What a helical minibinder needs at the surface of an MbcA/ParS/Xre antitoxin family protein

What is the target? It is an MbcA/ParS/Xre antitoxin family protein from Oceanospirillales, and the stretch used here may be a single domain of it. Proteins of this family typically serve as the antitoxin half of a toxin-antitoxin pair. The structures and the rankings below all come from computation; nothing here has been measured in a laboratory.

The target sequence is: MTSTNAREVPDEALVLGTAIANLRPLLDLTHAELHKIIGRDRKTIARSGIEPASPSGQLATLLIRVYRSAHVLMGDDNGVIHWLNTRNKAFGRQPKELLFTTQGLVSVVSYLDAHRGKV

The binder is a 93-residue helical minibinder, and its starting sequence is: EEEDPFKLPPEELLRLIKKLMELFRKMSKKPEPDPKDKEEVKEIMAKILDSSSPEVREPMEATMSSLDPKDLVNFLIFYLIDYFLARRREEAQ

Folding the sequences together gives this model.
Amino acid sequence: MTSTNAREVPDEALVLGTAIANLRPLLDLTHAELHKIIGRDRKTIARSGIEPASPSGQLATLLIRVYRSAHVLMGDDNGVIHWLNTRNKAFGRQPKELLFTTQGLVSVVSYLDAHRGKV
Amino acid sequence: EEEDPFKLPPEELLRLIKKLMELFRKMSKKPEPDPKDKEEVKEIMAKILDSSSPEVREPMEATMSSLDPKDLVNFLIFYLIDYFLARRREEAQ
């Protein structure tokens, strides 16, 4: 597999961990909020990263997609933060509040992906 | 339906992401990025654009041109990692 046409990269857990650590301030999240969203604390992420196929890795992937899709729609980081913290009629609340459950996080990703494709 | 905007091997995608993360950290420590770091970002950007399909190249280049160097690095990091993780998730299933 890795000898001729490598499809897997060895350090992906460390990369995902670093990406999530860098993402936290871009979304204006506290360390406690990030821990609640993805189920993995700051020190463990720093030491061991996040295996993408793990439950925490799947949640981290969705959170990254929230940022990427929101950034496309809102244009910059301040726009993303503002959107997350502003009541949205489609959700009946601030989108940030939905990030703290798996069902809510999936709903936010789905909303953004749908609107990103239209714009 | 997922897009495949890049024709880069997964190993190369991960290498580029790691390099961009290092550059972001270096640029975050200074009010003005070093010229050598800005040049390295441009080289990575060119490689990504050269590896991109024609449909993606022009819109991506237009978006990239509107960003200052630090914002460009963040854009590249999260755009590439989202694509890399989507491919990985699909292959794992």

What does the binding site look like? Its center is greasy, with target residues V15, A19, L23, L26, I64 and Y67 lying close together on helices. Charge surrounds it: acidic D11 and E12 on one side, basic R65 and R68 on another, and acidic D77 further along. Loop residues such as P52, K118 and V119 complete the site. The starting binder meets it mainly with helix 1 (L14, K18, M21) and helix 4 (D71 through R88). Each variant below is compared with the baseline, meaning the best design so far.

What happens if F78, in the middle of helix 4, becomes glutamine (F78Q)? In the baseline its ring sits among target residues A19, L23, L26, I64 and Y67.

The variant ranks far worse, and the baseline stays. The prediction no longer places the binder reliably, so there are no new contacts to read. A likely reason is that a polar amide is a poor replacement for an aromatic ring in a greasy pocket.

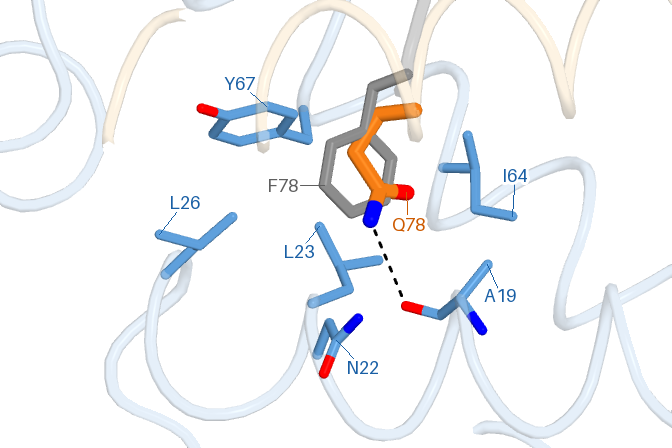
Close-up of F78Q, with the old side chain in gray, the new one in orange and target residues A19, N22, L23, L26, I64 and Y67 in blue. Throughout, dashed lines are the polar contacts of just the one model drawn; the discussion ignores those that don't recur across predictions.

Can arginine replace lysine at position 18 of helix 1 (K18R)? K18 forms a salt bridge with the target's D11 and also rests against V15.

Computed binding goes down, and the change is dropped. R18 keeps the salt bridge but loses V15, and the whole pose shifts: the binder's Y79 leaves R68, and I81 trades I64 for A19. Both side chains are positive, so charge alone does not explain the drop; the lost V15 contact may contribute.

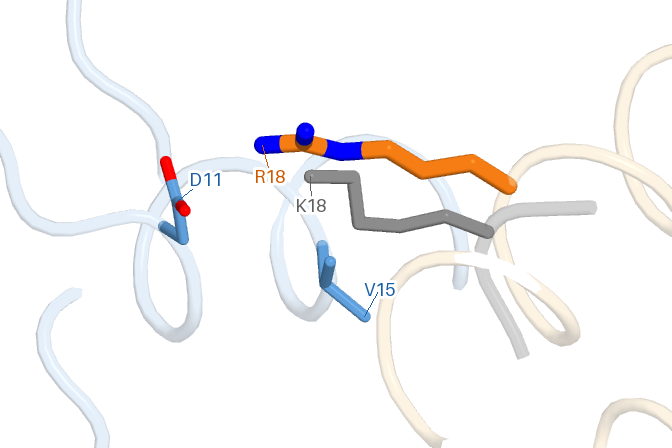
Close-up of K18R near target residues D11 and V15.

What if F78 becomes asparagine instead (F78N)? The baseline still has the phenylalanine, surrounded by A19, L23, L26, I64 and Y67.

This variant also ranks far worse and is not kept. Again no trustworthy pose emerges. Asparagine is both smaller and more polar than phenylalanine, so it probably cannot satisfy the greasy surroundings.

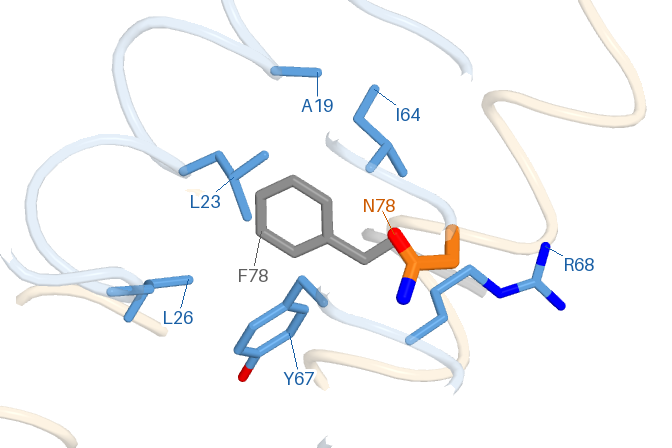
Close-up of F78N, with target residues A19, L23, L26, I64, Y67 and R68.

Does the positive charge at R88, near the end of helix 4, matter (R88N)? R88 makes a salt bridge with the target's E12.

The variant ranks worse, so R88 stays. N88 has only marginal contact with E12, and elsewhere the binder's I81 loses I64 and L85 loses T61. The simplest inference is that a neutral side chain cannot replace the charge pairing with an acidic residue.

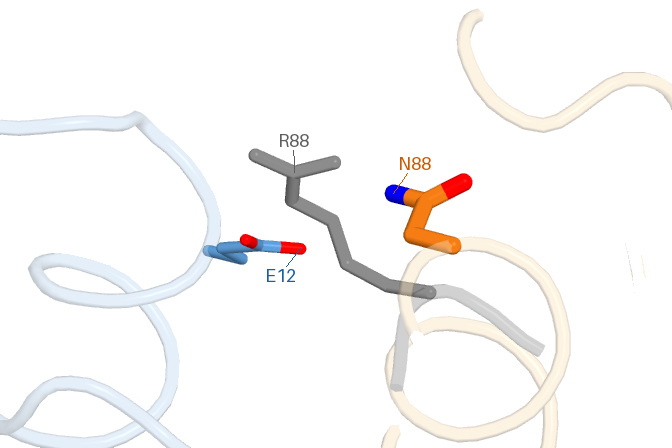
Close-up of R88N beside target residue E12, with the old binder laid onto the new pose.

What do two helix 4 changes do together, N74Y and F84I? N74 only grazes the target's L26, while F84 lies against E12.

Computed binding goes down by a large margin, and neither change is carried forward. The pose is not reliable enough to show what Y74 or I84 would touch. Because the two arrive together, the blame cannot be divided between the bulkier residue at 74 and the lost ring at 84.

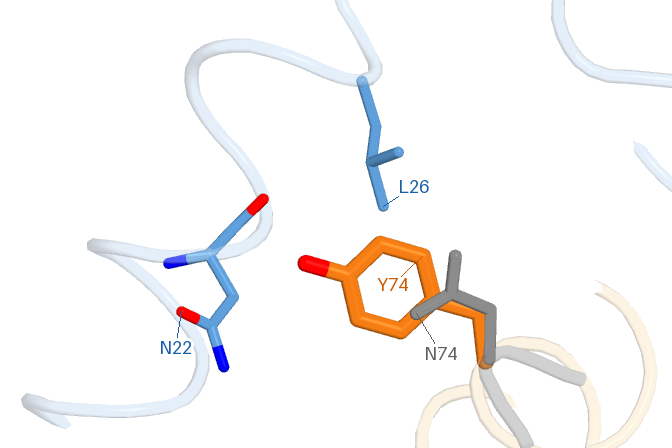
Close-up of N74Y near target residues N22 and L26, with the variant laid onto the earlier design's pose.

Can a residue that does not touch the target still count? E91, near the end of helix 4, has no steady target contact, and here it becomes glutamine (E91Q).

The variant ranks worse, and E91 remains. Q91 makes no steady contact either. Elsewhere, F24 gains L26 and N74 gains Y67, while D82 loses its packing against R68 and L85 loses T61. These mixed shifts do not clearly explain the result.

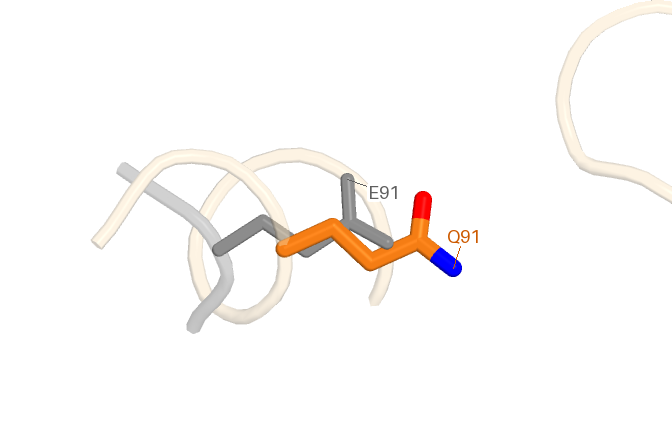
Close-up of E91Q, with the old binder laid onto the new pose and no target residue near enough to be drawn.

What follows from pairing L14V on helix 1 with D82R on helix 4? L14 packs against D11 and V15, and D82 forms salt bridges with the target's R65 and R68.

The pair ranks far worse, and the baseline is unchanged. No dependable pose is predicted. Reversing the charge at 82 would set arginine near two arginines, a plausible source of repulsion, but L14V changes too, so the cause is not isolated.

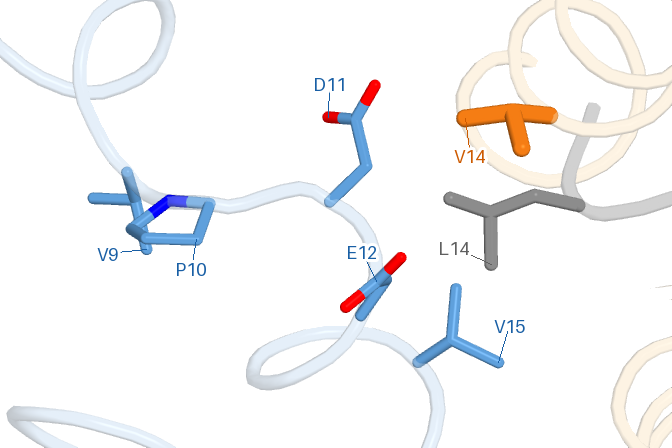
Close-up of L14V near target residues V9, P10, D11, E12 and V15.

And if L14V comes with Y79D instead? L14 has the same D11 and V15 contacts, and Y79 on helix 4 packs against the target's R68.

Here too the ranking falls far, and both changes are dropped. The pose is again unreliable, so whether D79 could pair with R68 remains unseen. The shared L14V may matter, but this pairing cannot separate it from the loss of the tyrosine.

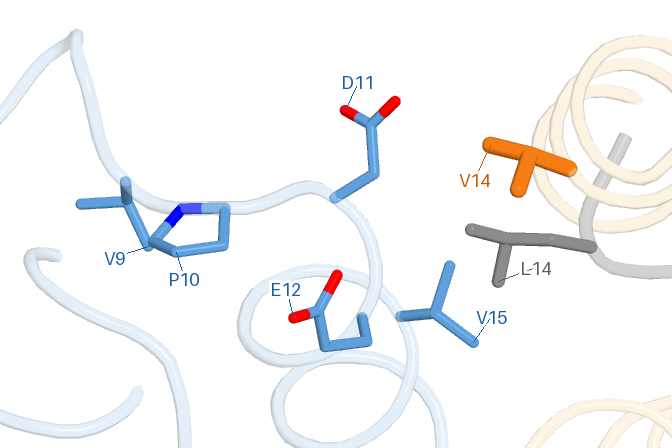
Close-up of L14V, from the variant that also carries Y79D, with target residues V9, P10, D11, E12 and V15.

What does tyrosine do at position 84 (F84Y)? F84 lies against the target's E12 without a hydrogen bond.

The variant ranks far better and becomes the new baseline. Y84 keeps the packing and adds a hydrogen bond to E12, while F75 gains contact with V72. Tyrosine retains the aromatic ring and brings a hydroxyl, which probably suits an acidic neighbor better than a bare ring does.

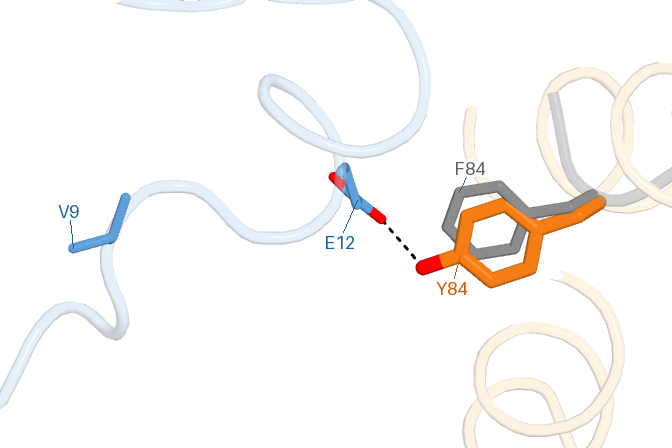
Close-up of F84Y near target residues V9 and E12.

Would reversing the charge at D71 help (D71R)? D71, early in helix 4, sits uncomfortably close to the target's D77, which is also negative.

The outcome is about level with the baseline, so the change is not adopted. R71 removes the like-charge pairing but finds no steady contact of its own. Meanwhile N74 gains a hydrogen bond to Y67, and D82 packs on R65. Relieving repulsion without gaining a partner may simply be worth little here.

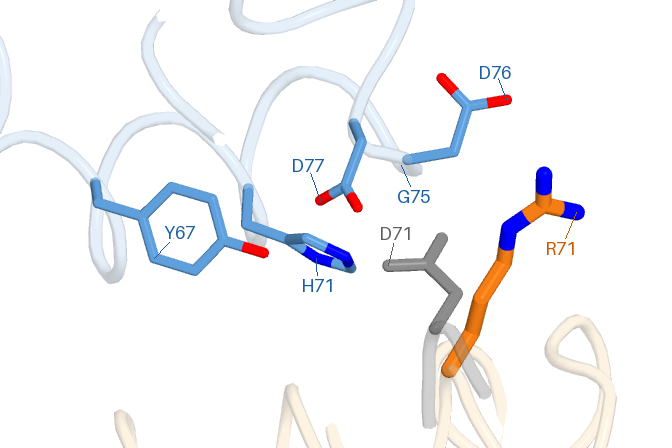
Close-up of D71R, with target residues Y67, H71, G75, D76 and D77.

Can a big aromatic ring find a use at position 86 (A86W)? A86, on helix 4, has only slight contact with the target's R65.

The ranking hardly moves, and alanine stays. W86 makes no steady contact, so the added bulk apparently finds nothing on the target to rest against.

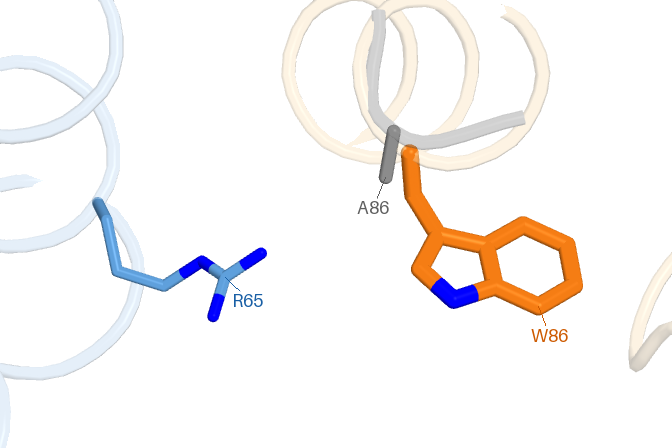
Close-up of A86W near target residue R65.

What if I17 on helix 1 becomes glutamate (I17E)? I17 has just a light touch on the target's V15.

Computed binding goes down sharply, and the change is rejected. No reliable pose is left. A negative charge beside greasy V15 is a plausible problem, though so light an original contact does not by itself account for so large a loss.

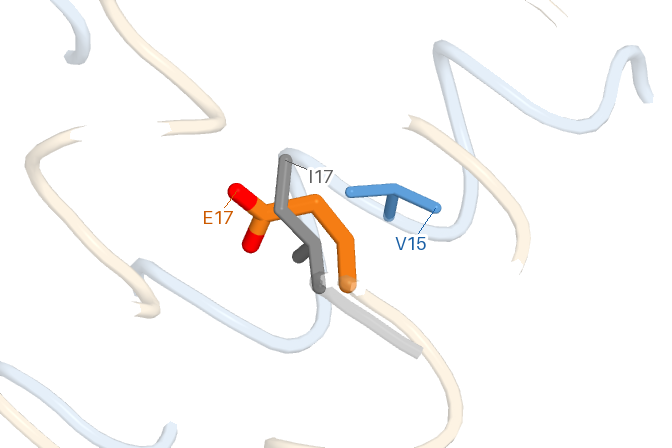
Close-up of I17E near target residue V15.

Is E55 on helix 3 doing anything (E55A)? It lies near the target's K118, an apparent charge partner, but touches it only faintly.

The variant ranks about the same and is not adopted. A55 has the same faint contact. Since E55 forms no salt bridge in this baseline, removing its charge probably gives up little.

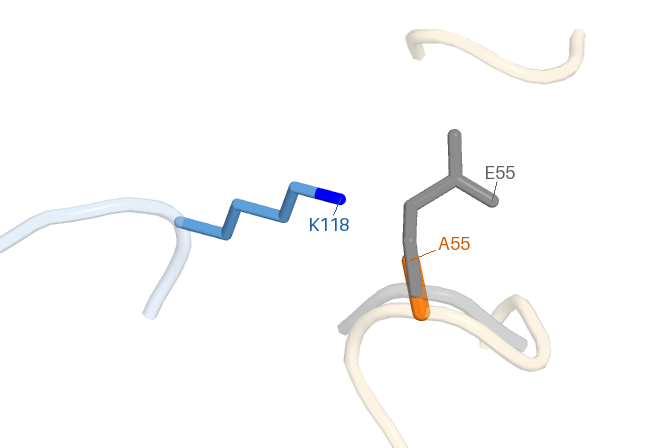
Close-up of E55A near target residue K118.

What does L14 contribute when it is changed alone (L14A)? In the current baseline it packs against the target's V15.

The variant ranks far worse, and leucine stays. A14 has no steady contact. Y84 moves onto V15 but gives up its hydrogen bond to E12, and P59 loses V119. Alanine is probably too small to fill leucine's place.

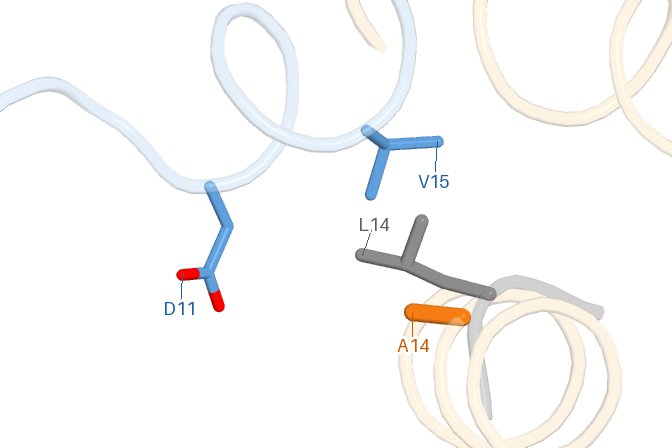
Close-up of L14A near target residues D11 and V15.

Does the shape of a greasy side chain matter at position 81 (I81L)? I81, on helix 4, lightly touches the target's V15, A19 and I64.

The variant ranks better, and L81 joins Y84 in the baseline. L81 packs firmly on I64, and D82 gains packing on R65. Leucine and isoleucine are equally greasy, so the benefit likely comes from shape rather than polarity.

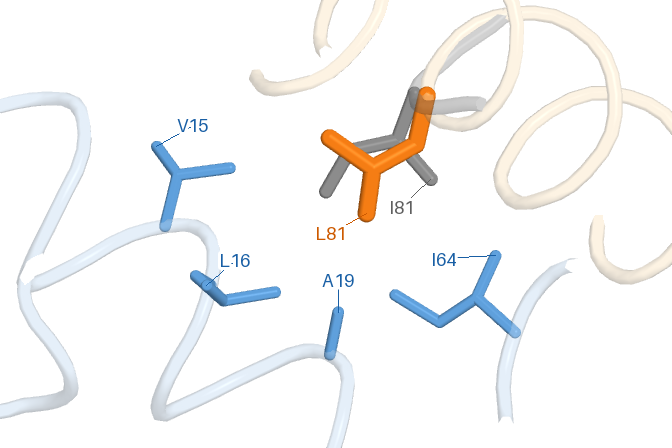
Close-up of I81L, with target residues V15, L16, A19 and I64.

Can two positions without target contacts improve the design (E2P with Y83A)? E2 lies in the loop at the binder's start, and Y83 is on helix 4.

Together they rank better, and both are carried forward. P2 now packs on the target's D113, while A83 still touches nothing steadily. Replacing a negative residue near D113 may help, but the pair was never split, so neither change can claim the gain.

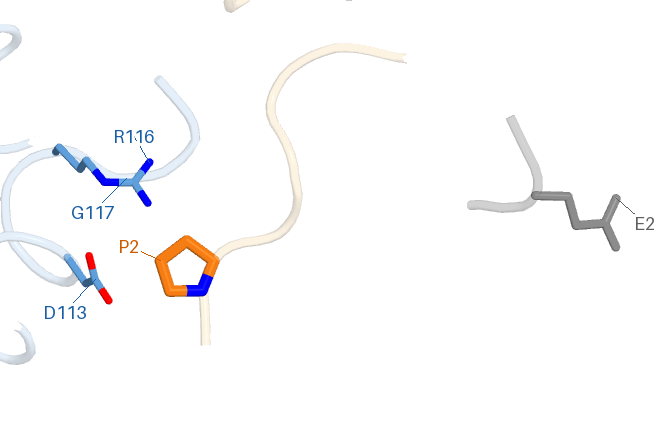
Close-up of E2P near target residues D113, R116 and G117, with the old binder laid onto the new pose.

Does glutamine at 78 fare differently in this improved baseline (F78Q)? F78 still packs against A19, L23, L26, I64 and Y67.

It ranks far worse again, and phenylalanine stays. This time the contacts can be read: Q78 hydrogen-bonds to the backbone of A19 and packs on L23 and Y67, but L26 and I64 are lost. One hydrogen bond apparently does not repay the lost greasy contact.

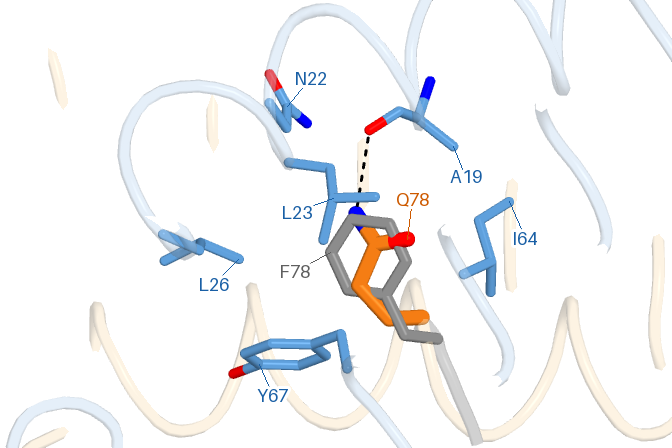
Close-up of F78Q in the improved baseline, with target residues A19, N22, L23, L26, I64 and Y67.

Which design comes out best? It is the starting binder with F84Y, I81L, E2P and Y83A, and it ranks far better than the start, with a confidently predicted interface. Its sequence is: EPEDPFKLPPEELLRLIKKLMELFRKMSKKPEPDPKDKEEVKEIMAKILDSSSPEVREPMEATMSSLDPKDLVNFLIFYLLDAYLARRREEAQ

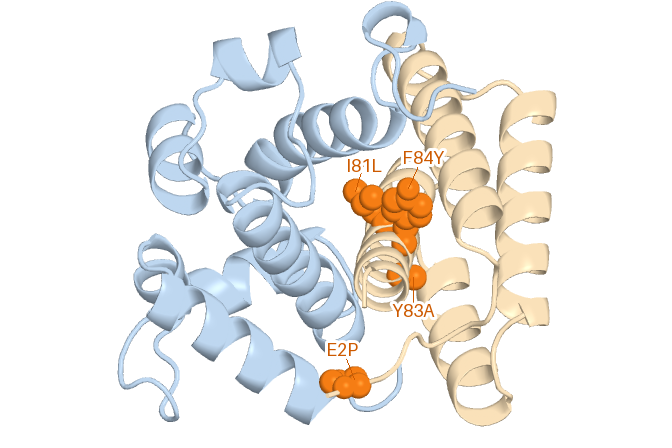
The whole final complex, with the target in pale blue, the binder in pale orange and the side chains that differ from the start as orange spheres.

What does this target want from a binder? The predictions favor a greasy core with charged and polar contacts around it. Position 78 needs a large aromatic side chain among A19, L23, L26, I64 and Y67; both polar replacements tried there fall far. Position 14 needs leucine's bulk against V15, since alanine alone is far worse; valine appeared only in pairs, so its own effect is unknown. Position 81 favors leucine over isoleucine, and position 17 should not carry a negative charge.

Around that core, the target's acidic D11 and E12 favor K18 and R88, with lysine preferred to arginine at 18. Tyrosine suits position 84, where it can both pack and hydrogen-bond beside E12. D82 pairs with R65 and R68 and seems worth keeping, although its reversal was tested only alongside another change.

What is best avoided? Polar groups in the core, and the loss of charge partners at the rim. Bulk at 86 and a reversed charge at 71 bring no clear gain. E55 looked dispensable when tested, but it forms a salt bridge with K118 in the final model, so that result may not carry over. E91 is a reminder that a residue without target contacts can still affect the predicted ranking.